Client: The target is a DUF6968 domain-containing protein from Lentzea: MDLGVVVAERQIEGKAPDGSSFEVVIRFGAPRPDPLSDNGDWECPHQIGDDEVAAAYGVDSLQALLLSVYAVRIKLAESGATLDWLGMPELGLTVAPALS

The starting minibinder is: PSESIKKVVEVIAKLKKAKPEEAEKIKNELAEALLNAADNLVGVTKEQIERLAKRQDPESFMYFAYYLLESSGILTEKELININ

Backbone model:
Amino acid sequence: MDLGVVVAERQIEGKAPDGSSFEVVIRFGAPRPDPLSDNGDWECPHQIGDDEVAAAYGVDSLQALLLSVYAVRIKLAESGATLDWLGMPELGLTVAPALS
Amino acid sequence: PSESIKKVVEVIAKLKKAKPEEAEKIKNELAEALLNAADNLVGVTKEQIERLAKRQDPESFMYFAYYLLESSGILTEKELININ
């Protein structure tokens, strides 16, 4: 899958369990029509560092974008790494729930 | 939580443990569980669940289910990543 035109990115710092520091850049491609959809749905590609490009999907471009950001947030949370952005543990990848 | 929501969580746990060759089948089980729970979920229709289940790979569809559970106030991010 092709990332396409990058419309947003963020550099995140991390510490491995052995204490070594590393950097990872998350990238979001422009939301685009999904060529495999029969319903005119959208895809929003993302990439975490050098991982294989993935996408989230939505019924419109905004939903695809929001779900793409959400997917990256969850993938980073599942990684188990200690991550920060600008020295903060909050990575700024909040997609507000409809109810909280 | 309702029985329909408990079933969604159960199928997510199953999908997290799935071998790659089983994952598509368990994704379809997750779609069915979400359809049965749709009235308890905010901001989604049954049609949307069906459309995205057809298109998304199992992992991406699981994150969609996570999104629905969190946005409906049913589970937090920490609870979702710790589903076992």

Consultant: Every structure and change in binding described here is a computed prediction, not a measurement.

Client: The binder's Gln48, in helix 3, rests against target Val59. Is Gln48Glu an improvement or a regression?

Consultant: Neither; predicted binding is on par. Glutamate keeps that contact and adds a hydrogen bond to target Gln63, apparently without net benefit. The starting design remains the template, the best design so far, on which each edit is made.

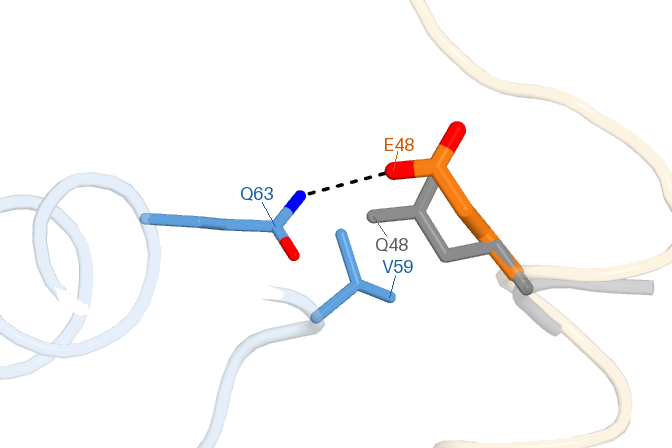
Gln48Glu beside target Val59 and Gln63, with the old side chain gray, the new one orange and target residues blue. The close-ups each come from a single predicted structure, whose polar contacts are dashed; the text counts only contacts that most of the models share.

Client: The binder's Arg55, also in helix 3, forms salt bridges with target Asp34 and Glu43, touches Leu36 and hydrogen-bonds to Tyr57. Would Arg55Val hold the target more firmly?

Consultant: No, about as firmly, by prediction. Valine touches only target Ser37, but binder Glu59 gains a salt bridge to target Lys75, and binder Ser60 settles against target Tyr57. These gains may offset the losses.

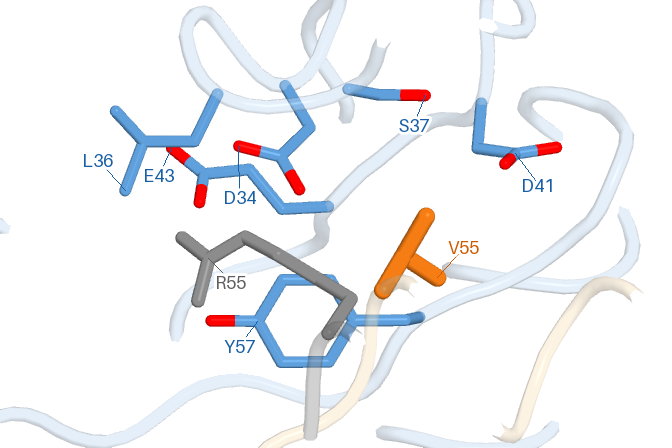
Arg55Val with target Asp34, Leu36, Ser37, Glu43 and Tyr57.

Client: Ser71, in the binder's helix 4, contacts target Pro97. Is Ser71Ala affinity-enhancing, affinity-reducing or neutral?

Consultant: Neutral, as modelled. Alanine meets the same proline, suggesting that the serine hydroxyl contributes little.

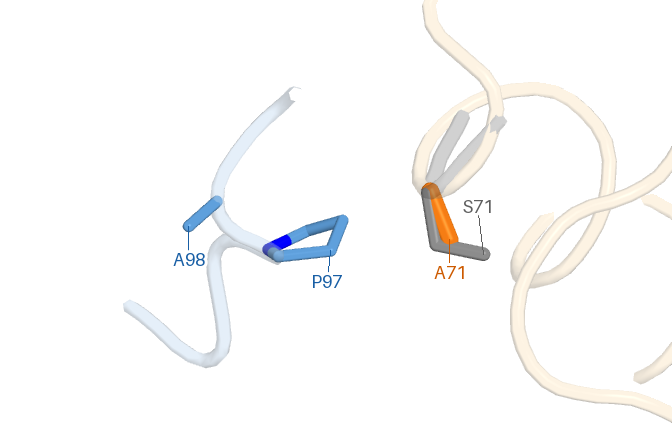
Ser71Ala beside target Pro97 and Ala98.

Client: Tyr67, on the same binder helix, lies against target Leu67 and Tyr70. Would Tyr67Glu disrupt binding?

Consultant: Yes, predicted binding weakens. Glutamate reaches both residues, though binder Ser71 loses target Pro97. A charged group probably suits this hydrophobic patch less well than an aromatic ring.

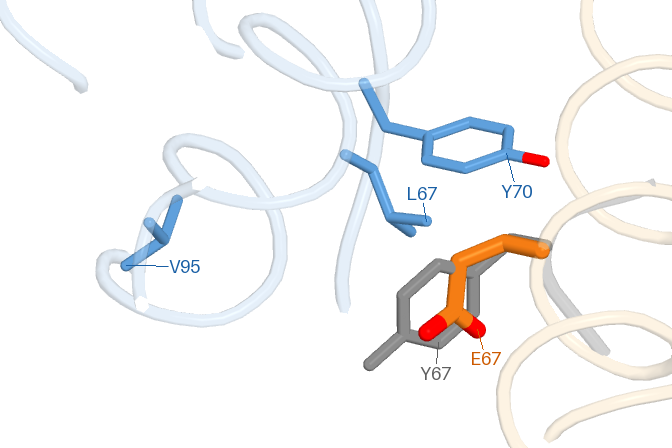
Tyr67Glu with target Leu67, Tyr70 and Val95.

Client: The binder's Ile81, in helix 5, sits against target Ala77 and Glu78. Is Ile81Trp a step forward or back?

Consultant: A large step back in predicted binding. Tryptophan touches the same pair, while binder Arg51 loses target Val59. The contacts hardly explain so large a drop, but the ring may be too bulky here.

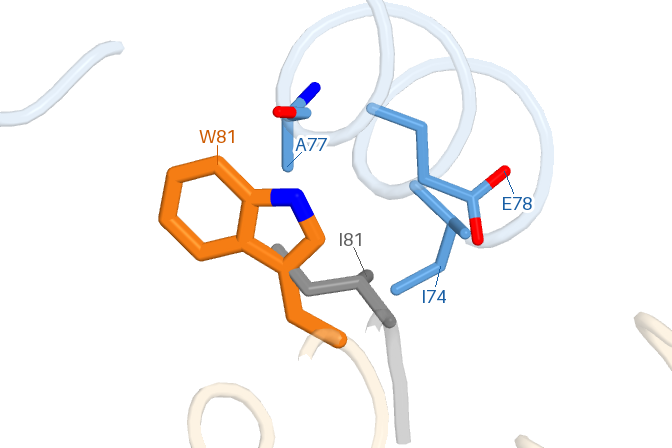
Ile81Trp with target Ile74, Ala77 and Glu78.

Client: Returning to binder Tyr67, against target Leu67 and Tyr70, would Tyr67Pro give a firmer hold?

Consultant: No, the computed hold is weaker. Proline keeps both contacts and adds target Pro97 and Leu99, and other binder residues gain contacts with target Glu78. However, the losses include binder Tyr66's backbone hydrogen bond to target Tyr70 and binder Phe64's contact with target Leu67. Proline lacks a backbone amide hydrogen and probably distorts helix 4.

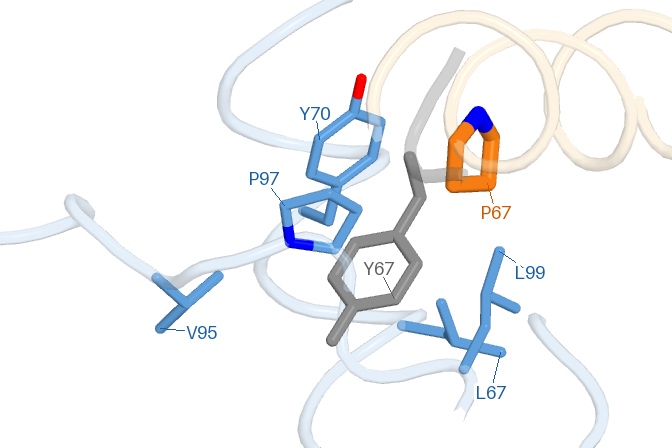
Tyr67Pro with target Leu67, Tyr70, Pro97 and Leu99.

Client: Leu52, in the binder's helix 3, leans on target Tyr57. How would you classify Leu52Arg?

Consultant: As affinity-enhancing, in the predictions. Arginine lies along target Tyr57 and Gly58 and hydrogen-bonds to the Tyr57 backbone and to Gln63. Its length and polar tip probably let it add bonds while preserving packing. Elsewhere, binder Glu59 pairs with target Lys75 and binder Tyr66 bonds to target Glu78, while binder Arg51 and Phe64 lose target Val59 and Leu67, respectively. This variant becomes the template.

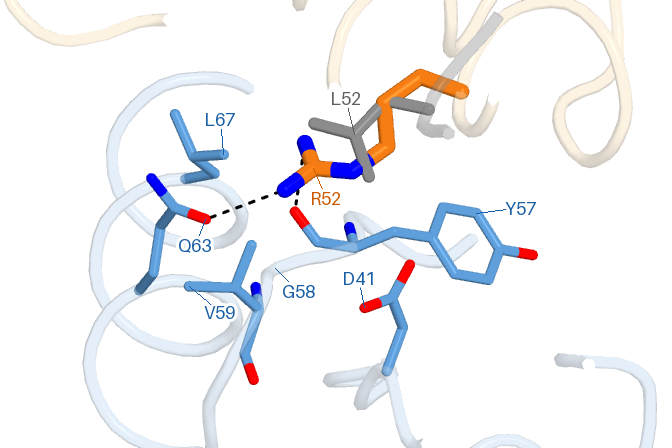
Leu52Arg with target Tyr57, Gly58 and Gln63.

Client: Binder Glu59, in helix 4, now has that salt bridge to target Lys75. Would Glu59Ile disrupt binding?

Consultant: No, modelled binding looks undisturbed. Isoleucine makes no lasting contact and binder Arg52 loses its bond to target Gln63, but binder Phe64 regains target Leu67. The salt bridge seems dispensable, or the restored packing compensates.

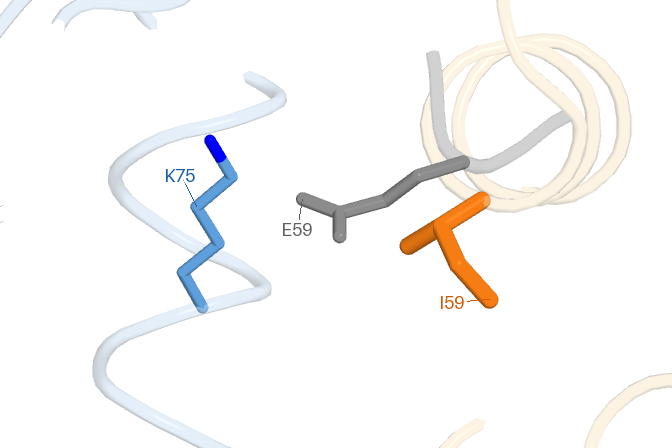
Glu59Ile beside target Lys75.

Client: In this template, binder Gln48 only grazes target Val59. Is Gln48Met an improvement or a regression?

Consultant: A predicted regression. Methionine sits more fully against the valine, but binder Arg52 and Glu59 lose their bonds to target Gln63 and Lys75. The previous variant loses both without penalty, so they are at best a partial explanation.

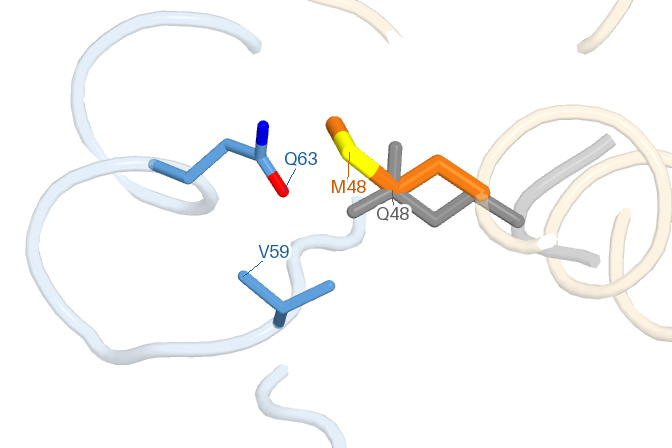
Gln48Met with target Val59 and Gln63.

Client: The binder's Arg51, in helix 3, touches target Asn39 and forms a salt bridge with Asp41. Would Arg51Gln grip more firmly?

Consultant: No, it is expected to grip less firmly. Glutamine hydrogen-bonds to target Asn39, but the salt bridge goes, as does the one between binder Glu59 and target Lys75. A neutral amide seems a poor substitute for positive charge beside this acidic loop.

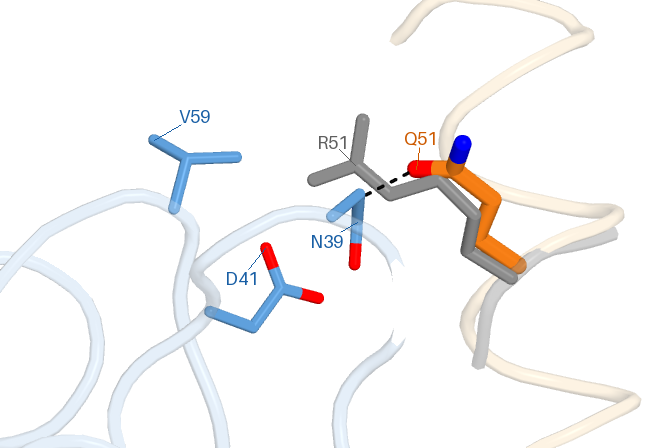
Arg51Gln with target Asn39, Asp41 and Val59.

Client: Binder Arg55 still engages target Asp34, Leu36, Glu43 and Tyr57. Does Arg55Ile enhance affinity, reduce it or leave it alone?

Consultant: It reduces computed affinity. Isoleucine merely brushes target Asp34, Leu36, Ser37 and Asp41, forming no salt bridges. Valine may have escaped a penalty through compensating contacts on the earlier template; here, binder Glu59's salt bridge already exists and cannot be gained.

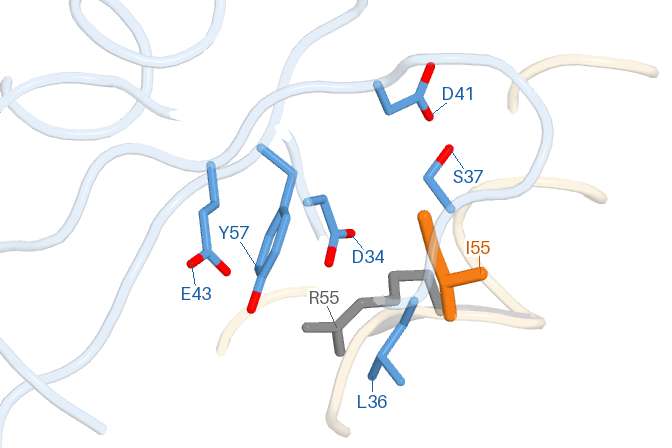
Arg55Ile with target Asp34, Leu36, Ser37, Asp41, Glu43 and Tyr57.

Client: Would Arg51Glu disrupt binding, at the binder position that meets target Asn39 and Asp41?

Consultant: Yes, severely, according to the predictions. Like glutamine, glutamate hydrogen-bonds to target Asn39, but it also puts a negative charge near Asp41. Positive, neutral and negative side chains fare progressively worse here, which points to charge as the cause.

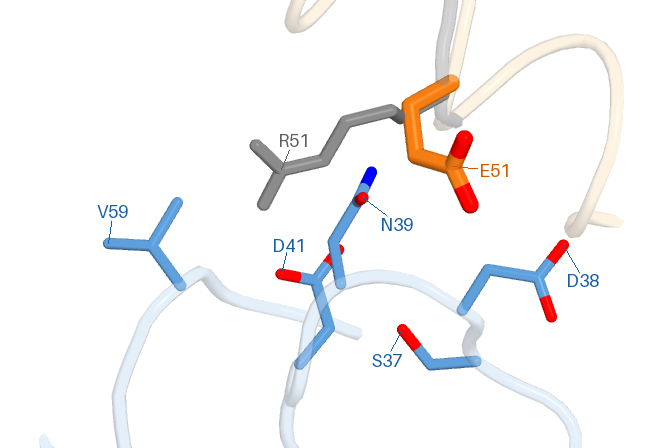
Arg51Glu with target Asp38, Asn39 and Asp41.

Client: Lys54, in the binder's helix 3, just skims target Asp38. Is Lys54Arg better or worse than the template?

Consultant: Neither; the predictions put them level. Arginine makes only glancing contact with target Asn39, so this position appears peripheral.

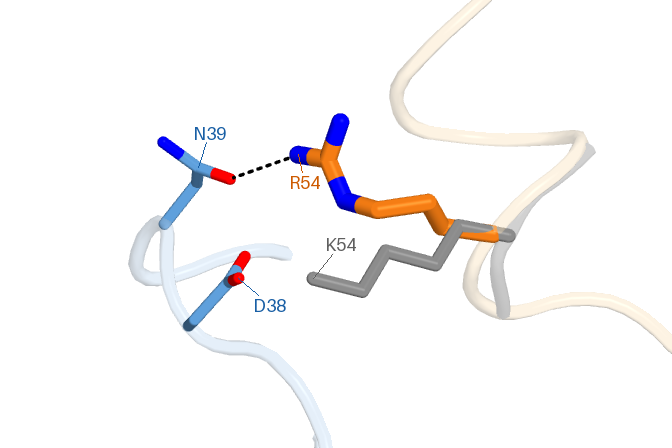
Lys54Arg beside target Asp38 and Asn39.

Client: Its binder neighbour Ala53 has no persistent target contact. Would Ala53Gly tighten the hold?

Consultant: No, the expected hold is much the same. Glycine makes no lasting contact either, and its tendency to loosen helices carries no evident cost here.

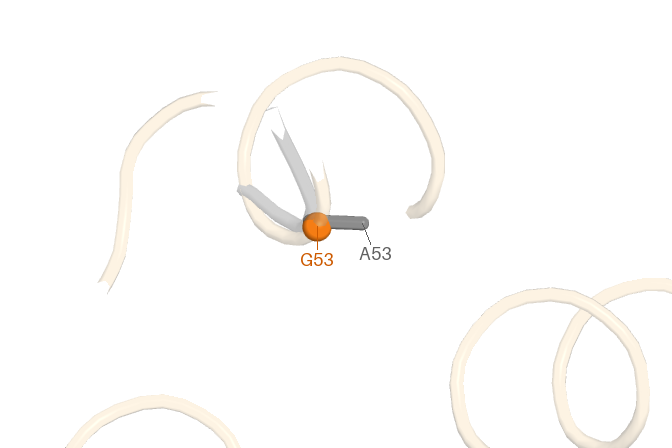
Ala53Gly, with no target residue near enough to be drawn.

Client: How would you classify Arg55Lys, where the binder's arginine contacts target Asp34, Leu36, Glu43 and Tyr57?

Consultant: Affinity-reducing, as computed. Lysine gives up those partners for a salt bridge with target Asp38. On this template charge alone seems insufficient; arginine's reach and broad, flat tip probably help it engage several residues together.

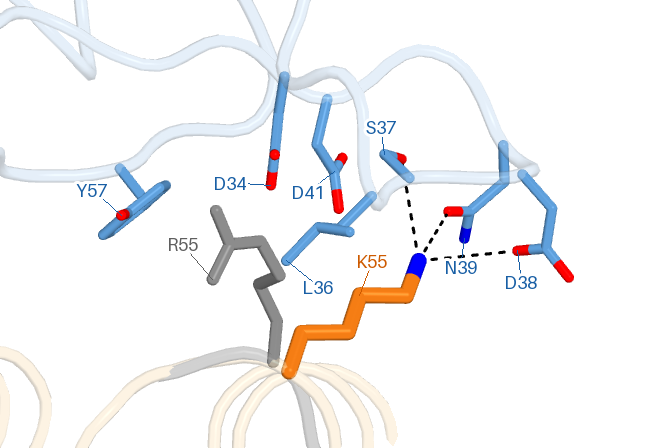
Arg55Lys with target Asp34, Leu36, Asp38 and Tyr57.

Client: With Arg52 in the binder and Gln48 lightly touching target Val59, would Gln48Glu disrupt binding?

Consultant: No, it enhances predicted binding. Glutamate only brushes target Gln63. Binder Tyr63 and Phe64 gain contacts with target Ala71 and Leu67, respectively, while binder Arg52 keeps its hydrogen bonds but no longer lies against target Tyr57 and Gly58. Since the same edit is neutral with Leu52, the benefit appears to depend on Arg52. The opposite charges sit one helical turn apart and might steady each other, though that is an inference. This variant becomes the template.

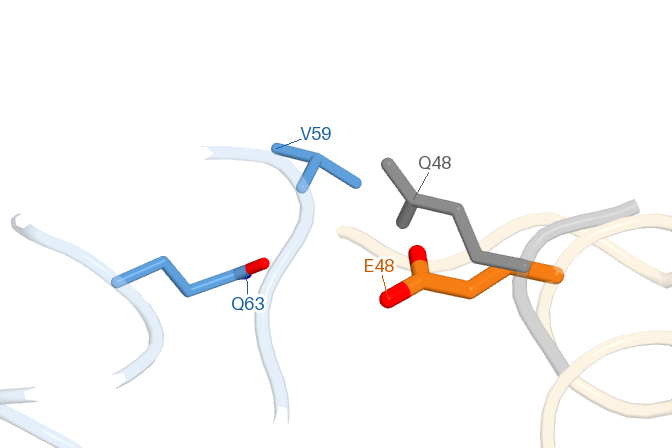
Gln48Glu with target Val59 and Gln63.

Client: Binder Lys54 still only skims target Asp38. Is Lys54His an improvement or a regression?

Consultant: Neither; modelled binding is comparable. Histidine has no stable target contact, again suggesting that this position contributes little.

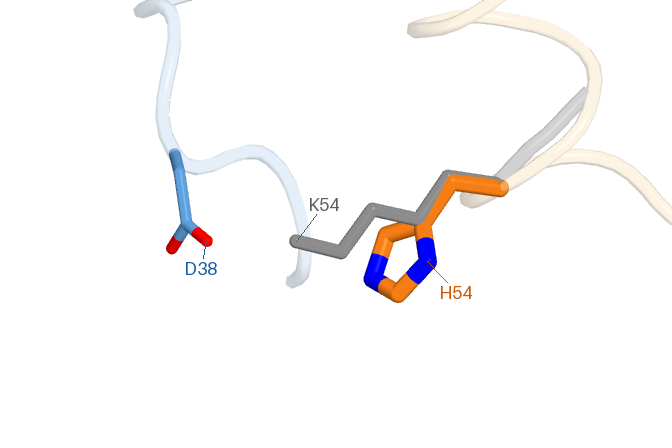
Lys54His beside target Asp38.

Client: The binder's Glu77, in helix 5, forms a salt bridge with target Arg73 and touches Ile74. Would Glu77Trp hold on more firmly?

Consultant: No, about as firmly, by prediction. Tryptophan spreads across target Tyr70, Arg73, Ile74 and Ala77. However, target Arg73 loses its salt bridges to binder positions 77 and 70, and binder Tyr63 loses its hydrogen bond to target Glu78. Added packing plausibly balances the lost polar contacts, and the template stays.

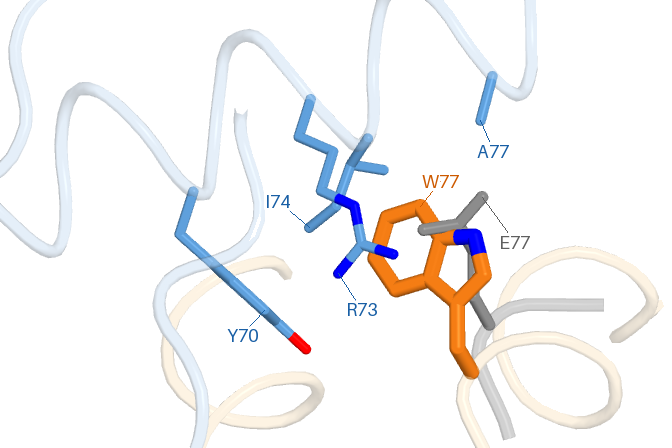
Glu77Trp with target Tyr70, Arg73, Ile74 and Ala77.

Client: Which design is best overall?

Consultant: The one carrying Leu52Arg and Gln48Glu. It is predicted to bind far better than the start, with a confidently modelled interface. Its sequence is: PSESIKKVVEVIAKLKKAKPEEAEKIKNELAEALLNAADNLVGVTKEEIERRAKRQDPESFMYFAYYLLESSGILTEKELININ

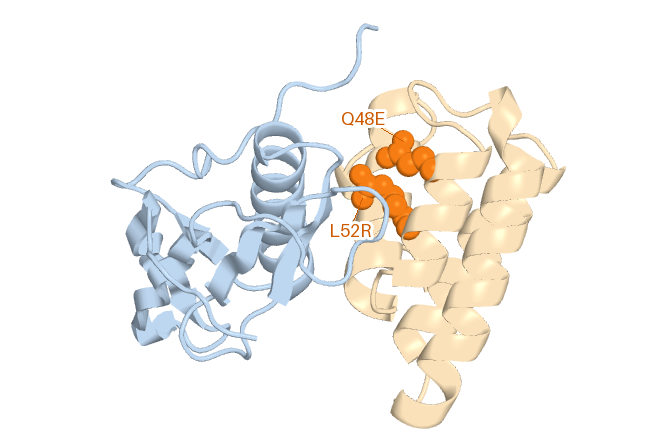
The final complex, with the target pale blue, the binder pale orange and the Gln48Glu and Leu52Arg side chains as orange spheres.

Client: What does this target want from a binder?

Consultant: The predictions favor three arginines on the binder's helix 3: Arg51 pairing with target Asp41, Arg52 bonding to target Gln63 and the Tyr57 backbone, and Arg55 meeting target Asp34, Leu36 and Tyr57. With Arg52 present, they also favor glutamate at binder position 48.

On helix 4, the binder's aromatic Tyr63, Phe64, Tyr66 and Tyr67 cover the target helix around Leu67, Tyr70 and Ile74, although only Tyr67 is probed by edits. Binder Ile81 supplies a moderately sized hydrophobic side chain against target Ala77 and Glu78. Binder positions 53, 54, 59, 71 and 77 tolerate the replacements tried.

In the binder, the predictions argue most strongly against negative charge at 51 and tryptophan at 81. They also disfavor glutamate or proline at 67 and, with Arg52 in place, methionine at 48, glutamine at 51, and isoleucine or lysine at 55.